# Mutating a minibinder against a YkgJ family cysteine cluster protein

The binder covers a surface made mostly of loops, with short stretches of strand and a little helix. This patch, on a YkgJ family cysteine cluster protein from a Thermoprotei archaeon, mixes tyrosine rings and aliphatic side chains with charged residues and exposed backbone. The binder is a helical minibinder of 82 residues. All structures and binding outcomes here are computed predictions, and none comes from an experiment.

Target sequence: MCPSSLSNVEQSGGRVRSKKHAYIGWKDVRGWTCVRCGECCKRYIIQLSQGEVLYYSAKYGPVAVGYRGKYYLVKKYDGSCIFLDYERGVAKCLIYHDRPRVCRMYPFLVTRKPLNGDGEDAEIRLGERKVYLYVDAVCPGVNTAENIHYLLGKILEKWLRYFG

Starting binder sequence: NSKEALKVYAKLLEFFGYDKKEAKESALKWKEAQGEDAELAFELLTQQYLKKLSKKRIKEFRKKLSSEEEKEIARELIKEVQ

The predicted pose of the binder on its target:
């Protein structure tokens, strides 16, 4: 998942229209698969946890940058992720199976409060509490499978592990 | 003020030896893709490149800035690097 604009989305009460994301509630989504298009790696700012900064710095060298108390993956000059590569014109992530938590969540976004309205389209029960699960329709993998119900539990478990 | 942040970043790329036209075109394409995050995006990229410069070279780069808005943006970002 490449959710560098989470703070923007979560705190935007008046929501500014952006071409970057198009979050819709999971109830309007049939499923998802990663088609390995590389688009999120080209476009998004990737925020790291402190643990991830330590992990990636030890393993890959100076691939994180700090700014105003937050940490991000280093970008190439064109803004794409430092780990985005091309093989015969086809985009790939050099660390696909070792991706940051936010990249592993994408295109899914789970919030404690609805992004708009009452959030009925995104509402889902997580134990005793209620959260809101969205899918970024900009991702070309959305609706390339009919597996949304299979994914819900896995996504919520992952969210709890990384952000819970 | 993503417009001014873009100008600072483009000038920094030029300072590093990138082609002026290509740097500006790439920055514009990136700006469009970021939407409301554009200012943050350019600040991160600029800071990333500033960290590669010595204090002497940072002083030289600052002389390439023209507007007061550009100078203010650079001043704040240089403080974060130092």
């Amino acid at each position: 998942m490449c959710p560098s604009s989470l703070s923007n989305v979560e705190q935007s009460g008046g929501r500014v229209r952006s071409k970057k994301h198009a979050y819709i509630g999971w109830k309007d989504v049939r499923g998802w698969t990663c088609v390995r298009c590389g688009e999120c790696c080209k476009r998004y700012i990737i925020q790291l946890s402190q643990g991830e900064v330590l992990y990636y710095s030890a393993k890959y060298g100076p691939v994180a940058v700090g700014y105003r108390g937050k940490y991000y993956l280093v970008k190439k000059y064109d803004g794409s992720c430092i780990f985005l590569d091309y093989e015969r014109g086809v985009a790939k992530c050099l660390i696909y199976h070792d991706r940051p938590r936010v990249c592993r969540m994408y295109p899914f976004l789970v919030t404690r409060k609805p992004l708009n309205g009452d959030g009925e389209d995104a509402e889902i029960r997580l134990g005793e509490r209620k959260v809101y699960l969205y899918v970024d329709a900009v991702c070309p993998g959305v609706n390339t499978a009919e597996n949304i119900h299979y994914l819900l539990g896995k996504i919520l478990e992952k969210w709890l592990r990384y952000f819970g | 003020n993503s417009k001014e942040a873009l100008k600072v970043y483009a000038k920094l790329l030029e300072f590093f030896g990138y082609d002026k036209k290509e740097a500006k075109e790439s920055a514009l394409k990136w700006k469009e893709a970021q939407g409301e995050d554009a200012e943050l995006a350019f600040e991160l990229l600029t800071q990333q490149y500033l960290k590669k410069l010595s204090k002497k070279r940072i002083k030289e780069f600052r002389k390439k800035l023209s507007s007061e808005e550009e100078k203010e943006i650079a001043r704040e970002l240089i403080k974060e690097v130092q």

In the starting model, binder helix 3 lies across target I45, V65, Y67 and Y72 and reaches the target loop running from V74 to S80. Binder helices 1 and 2 also meet that loop, at target Y77 and G79, while helix 5 sits beside target Y67 and R68. Each mutant is made from, and compared with, the template, meaning the best design so far.

## Y18H/E80D

Q: What does Y18H/E80D do to the starting design?

A: Predicted binding is essentially unchanged, and neither mutation is kept. Histidine at binder loop position 18 rests against target Y77, as tyrosine does. On binder helix 5, the shorter D80 gives up contact with target Y67 but retains the salt bridge to R68. Binder W30 also picks up target K75. Both replacements preserve a feature of the original, a ring or a negative charge, which may be why they are tolerated.

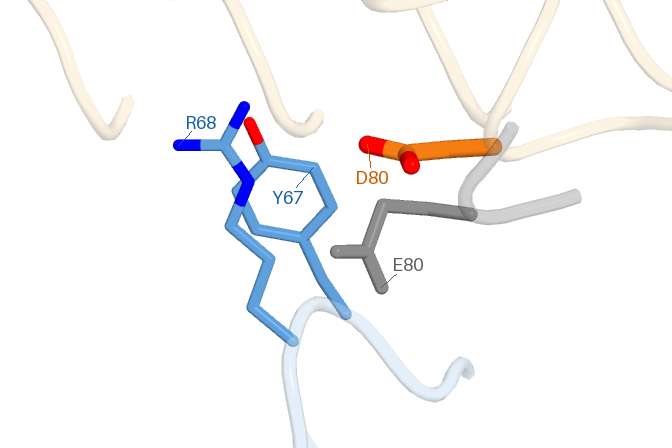
E80D beside target Y67 and R68, with the old side chain in gray, the new one in orange and target residues in blue. Throughout, dashed lines are the polar contacts of just the one model drawn; some don't hold up in repeat predictions, and the text doesn't count them.

## E43L/Q48E

Q: How does E43L/Q48E, on binder helix 3, fare?

A: Predicted binding is far weaker, so the template stays. In the template, binder E43 lies against target Y67 and hydrogen-bonds to it, while binder Q48 touches target V74 and K75 and bonds to the K75 backbone. The mutant cannot be placed reliably on the target, leaving its contacts unknown. Glutamate lacks glutamine's hydrogen-bond donor, a plausible problem at position 48, but the two effects cannot be separated.

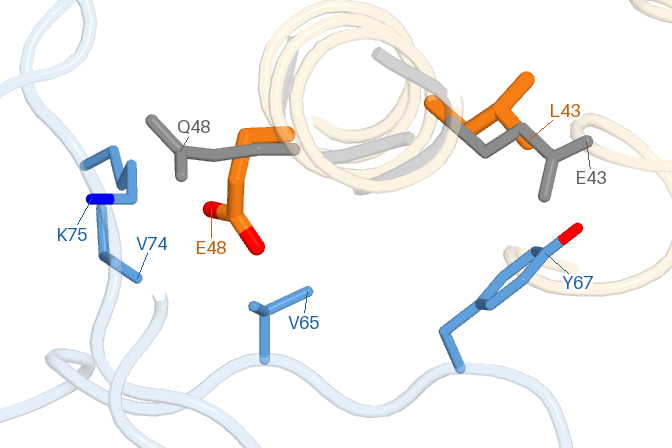
Q48E and E43L with target V65, Y67, V74 and K75.

## L45W/E80Q

Q: Is L45W/E80Q expected to help or hurt?

A: It is expected to hurt and is set aside. Beforehand, L45 on binder helix 3 sits against target K75 and G79, and binder E80 touches target Y67 and pairs with R68. The mutant yields no trustworthy bound arrangement. Tryptophan might crowd the target loop, and neutral glutamine cannot form a salt bridge, so either could contribute.

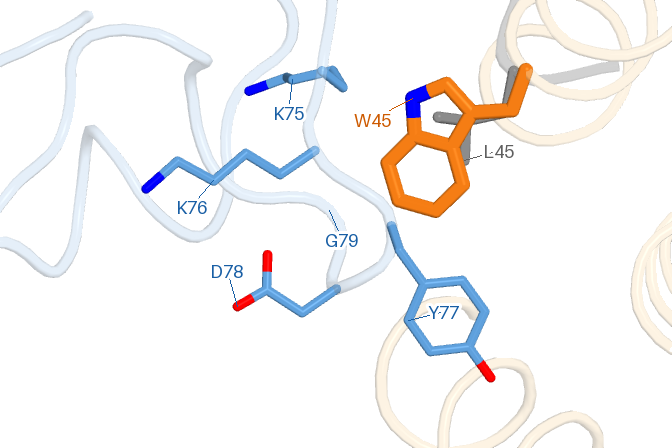
L45W beside the target loop from K75 to G79.

## S26F/Q47I

Q: What follows from S26F/Q47I?

A: Predicted binding is stronger, and this mutant becomes the template. On binder helix 2, S26 only grazes target Y77 and D78, whereas phenylalanine settles against both. On binder helix 3, I47 gives up glutamine's hydrogen bond to the target G66 backbone, keeps contact with Y67 and adds V65. Both mutations plausibly bury more nonpolar surface, though neither can be credited alone.

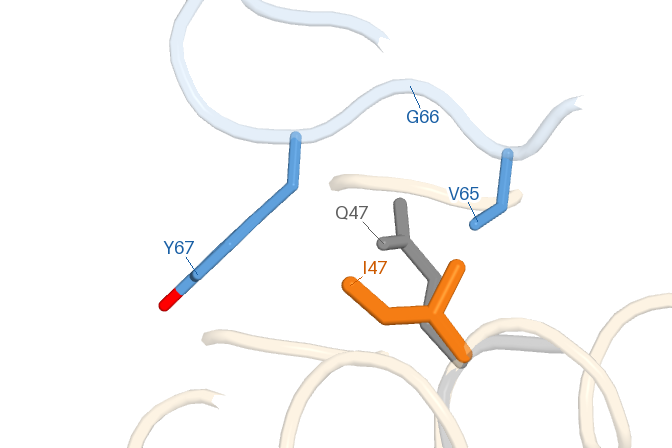
Q47I with target V65, G66 and Y67.

## A41V/E80K

Q: How does A41V/E80K compare with this template?

A: Its predicted binding is reduced, and both mutations are dropped. On binder helix 3, A41 hardly reaches target I45, while valine presses on I45 and K75. Binder D37 gains contact with target I45 too. Binder K80 touches target Y67 just as E80 does, so the contacts do not explain the decline. A positive charge near target R68, or crowding at binder position 41, may be responsible.

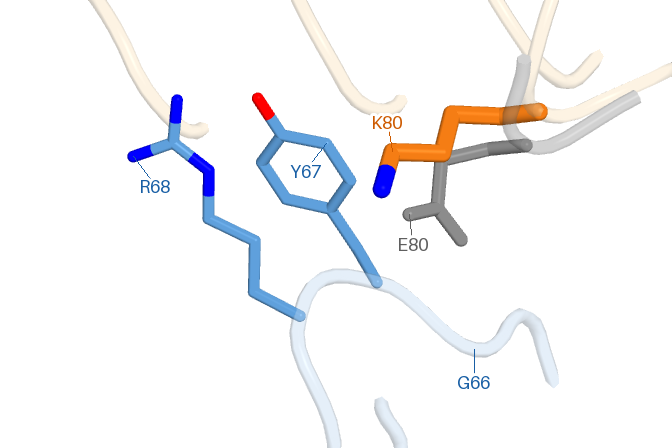
E80K with target G66, Y67 and R68.

## E36H/L44Y

Q: What is the effect of E36H/L44Y?

A: The pair is expected to hurt badly, leaving the template in place. Binder E36, in a loop, makes only glancing contact with target S18, while L44 on helix 3 nestles against target Y67 and Y72. The mutant's placement is too uncertain to read contacts from. One inference is that a larger, hydroxyl-bearing ring fits poorly in the leucine's space, although removing the negative charge at 36 may also matter.

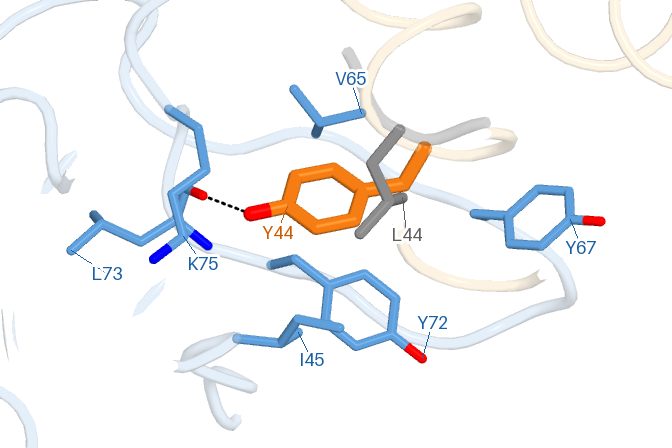
L44Y among target I45, V65, Y67, Y72, L73 and K75.

## A33Y/E43I

Q: What happens with A33Y/E43I?

A: Predicted binding is improved, and both mutations join the template. A33 on binder helix 2 just brushes target K20 and R43. Tyrosine there lies against target K42 and R43, hydrogen-bonds to E39 and bonds through its own backbone to R43. Binder I43 loses glutamate's hydrogen bond to target Y67 but stays against the ring. The gain may come from the tyrosine's reach, a more hydrophobic partner for target Y67, or both.

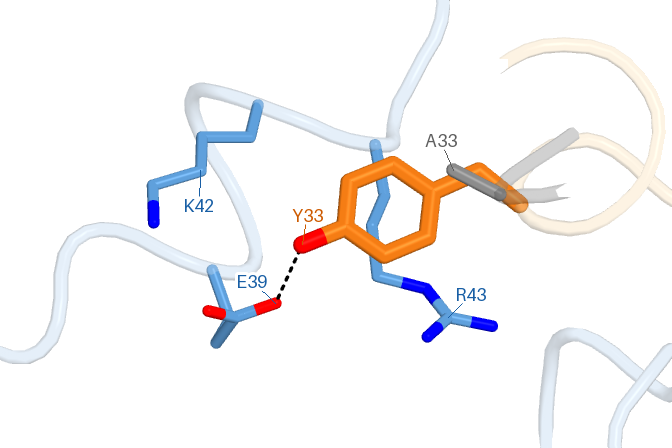
A33Y with target E39, K42 and R43.

## Y9F/I47E

Q: Where does Y9F/I47E leave predicted binding?

A: It is much weaker, and the template stands. On binder helix 1, Y9 hydrogen-bonds to the target Y77 backbone; phenylalanine, lacking the hydroxyl, makes no lasting contact. Binder E47 keeps isoleucine's contact with target V65 but loses Y67, as does binder L40. New contacts from binder D37 to target K20 and binder Q48 to target K75 apparently do not compensate. The missing hydrogen bond and a charge on a nonpolar patch are both plausible costs.

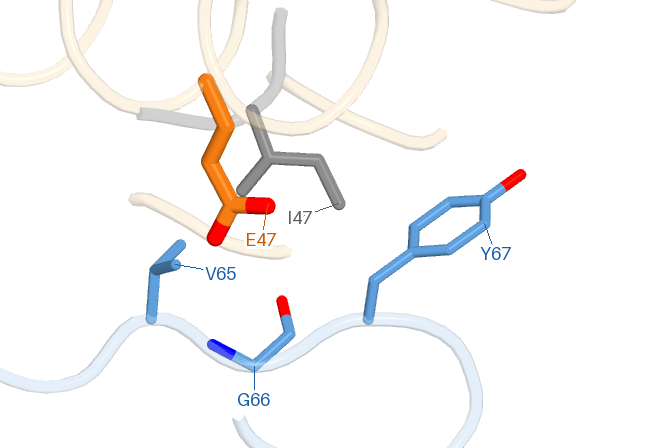
I47E with target V65, G66 and Y67.

## Y18F/Q34H

Q: How does the template respond to Y18F/Q34H?

A: Predicted binding is weaker, so this pair is not adopted. Binder F18 preserves the contact with target Y77. On binder helix 2, H34 retains glutamine's hydrogen bond to the target R43 backbone but loses the one to K20. That loss is the likelier cause, even though binder W30 gains contact with target D78 and a hydrogen bond to its backbone.

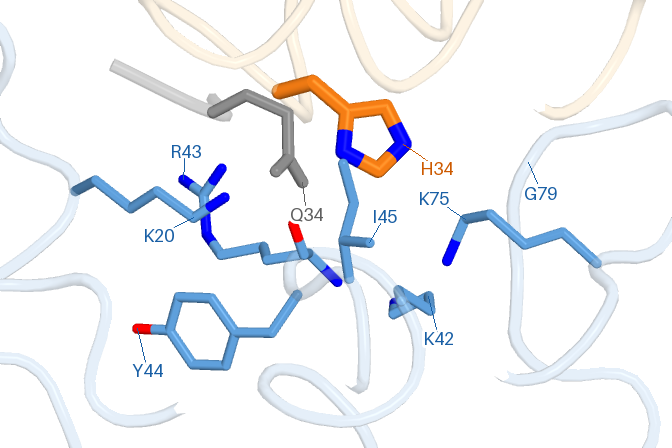
Q34H with nearby target residues, including K20, K42, R43 and G79.

## L40V/L44Y

Q: What comes of L40V/L44Y, on binder helix 3?

A: Predicted binding is sharply reduced, and the template is retained. Both binder leucines lie against target I45, Y67 and Y72, with L44 also reaching target V65. No dependable complex emerges for the mutant. L44Y now accompanies a large decline with two different partners, suggesting that tyrosine suits this site poorly, although the shorter valine could also leave a gap.

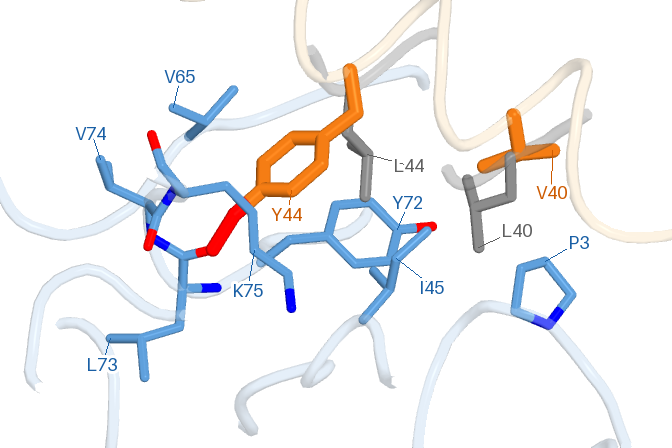
L44Y and L40V with nearby target residues, including I45, V65 and Y72.

## Y18F/W30T

Q: What does Y18F/W30T do?

A: Predicted binding is far stronger, making this the new template. Binder F18 again keeps its contact with target Y77. On binder helix 2, the bulky W30 leans on target K42, R43 and G79. Threonine stays against G79, hydrogen-bonds to the backbone of target D78 and G79, and adds a backbone-to-backbone bond with D78.

Nearby, binder K29 gains target D78, binder Y33 trades packing against target R43 for D78 and S80, and binder Q34 loses its bond to the target R43 backbone. A small polar residue probably lets helix 2 fit more closely against the target loop, although W30T is never tested alone.

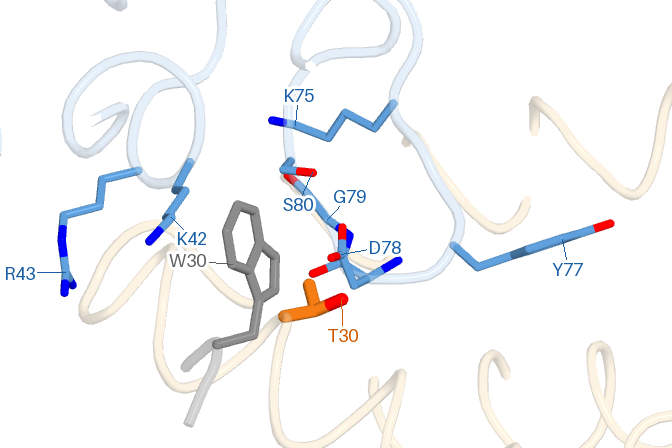
W30T with target K42, R43, K75 and Y77 through S80.

## I43V/E76S

Q: Does I43V/E76S alter predicted binding?

A: It stays about level, and the template does not change. Binder V43 meets target Y67 much as isoleucine does. On binder helix 5, S76 loses glutamate's salt bridge to target R68 and finds no stable partner. Binder Y33 regains target R43, while binder Y49 loses a hydrogen bond to the target K75 backbone. The salt bridge appears dispensable here, perhaps because water competes for both charges.

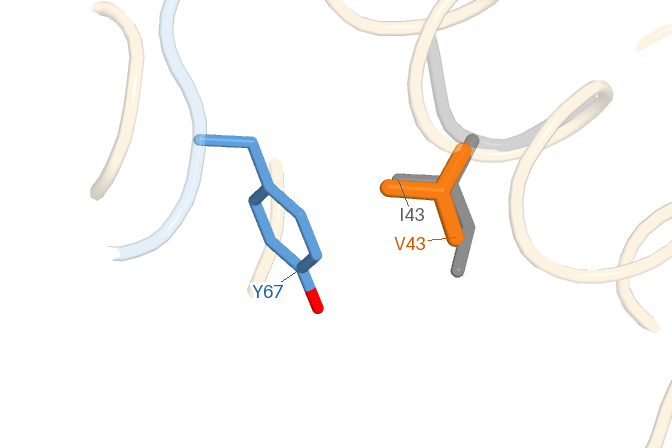
I43V beside target Y67.

## Y9F/E80Q

Q: How does Y9F/E80Q perform?

A: This combination is expected to hurt and is not carried forward. Binder F9 loses the hydrogen bond to the target Y77 backbone and only skims that residue. Binder Q80 keeps glutamate's contact with target Y67, while binder Q34 loses contact with target R43. Both mutants containing Y9F decline, which points to the hydroxyl, but losing negative charge near target R68 could contribute.

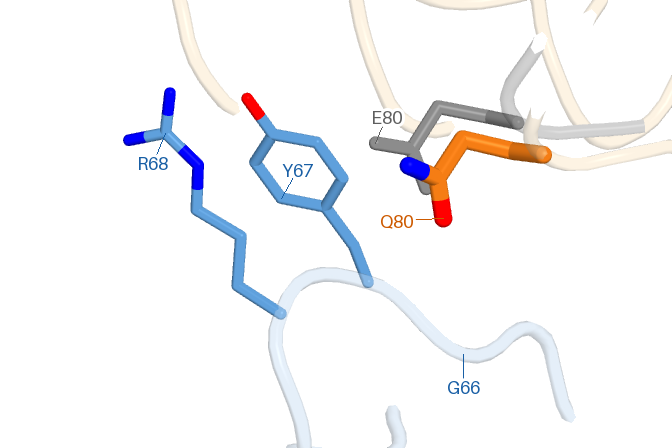
E80Q with target G66, Y67 and R68.

## A41L/K51R

Q: What is the outcome of A41L/K51R, on binder helix 3?

A: Predicted binding is reduced, so neither mutation stays. Binder L41 presses on target K75, replacing alanine's faint contact with I45. Binder R51 lies against target V65, where lysine only brushes G66. Meanwhile, binder T30 loses its hydrogen bonds to target D78 and G79. Extra bulk at 41 may disturb the fit against that loop, a reading consistent with the A41V mutant.

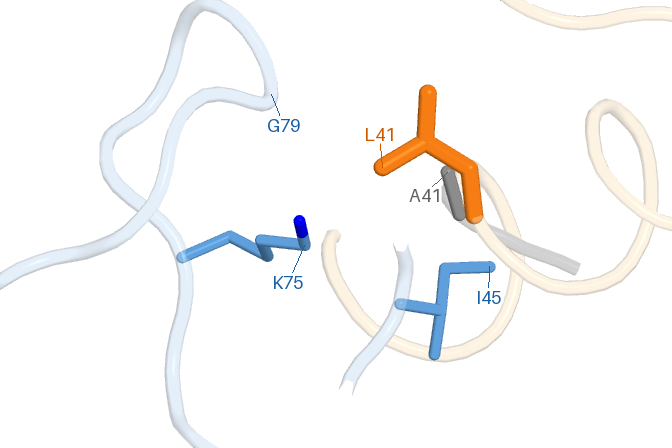
A41L with target I45, K75 and G79.

## L13W/K29L

Q: What results from L13W/K29L?

A: Predicted binding is far weaker, and the template holds. W13 on binder helix 1 still touches target Y77, and L29 on helix 2 still touches target D78. However, binder F26 loses target D78, binder Y33 loses target S80, and the binder Q34 backbone loses its bond to target K20. Tryptophan may displace its neighbours, while leucine removes a positive charge beside an aspartate.

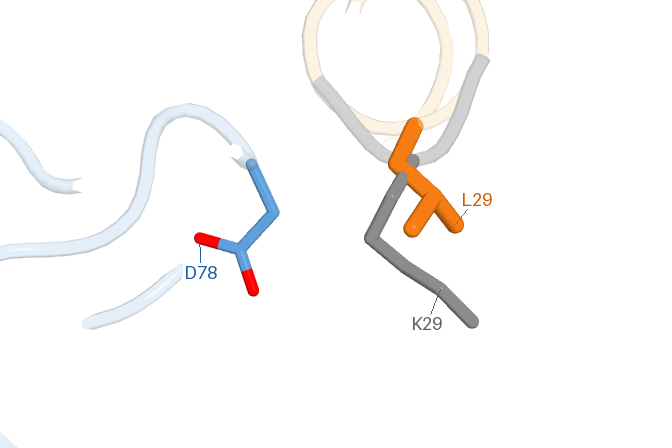
K29L beside target D78.

## The design carrying Y18F/S26F/W30T/A33Y/E43I/Q47I

This is the best design of the series. Its predicted binding is far stronger than that of the start, and its interface is modelled with confidence.

Final binder sequence: NSKEALKVYAKLLEFFGFDKKEAKEFALKTKEYQGEDAELAFILLTIQYLKKLSKKRIKEFRKKLSSEEEKEIARELIKEVQ

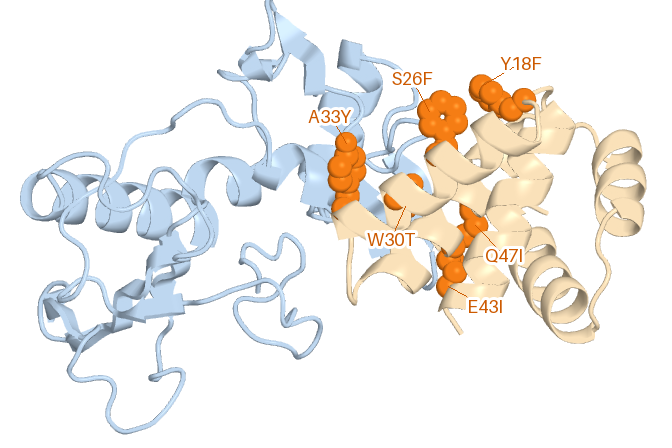
The whole final complex, with the target in pale blue, the binder in pale orange and side chains that differ from the start as orange spheres.

## What this target wants from a binder

The predictions favor aliphatic side chains over target I45, V65, Y67 and Y72: leucine at binder positions 40 and 44, isoleucine at 47, and isoleucine or valine at 43. Around target Y77, they favor a cluster of binder L13, F18, F26 and Y49, with L45 against neighbouring target K75.

Along the target loop's backbone, the favored partners are hydrogen-bonding residues, namely binder Y9, Q48, Y49 and the small T30. Binder K29 and Y33 flank target D78, and binder Q34, E36 and D37 give target K20 polar or acidic company. An acidic residue also seems preferable at binder position 80, near target R68, whereas the one at 76 appears optional.

The predictions argue against enlarging binder positions 13, 41, 44 and 45, placing glutamate at 47 or 48, removing the Y9 hydroxyl, or putting histidine at 34. Because the mutations come in pairs, each of these preferences is an inference. Overall, the models favor close nonpolar packing on the target's strands, with enough room left to hydrogen-bond to the adjoining loop.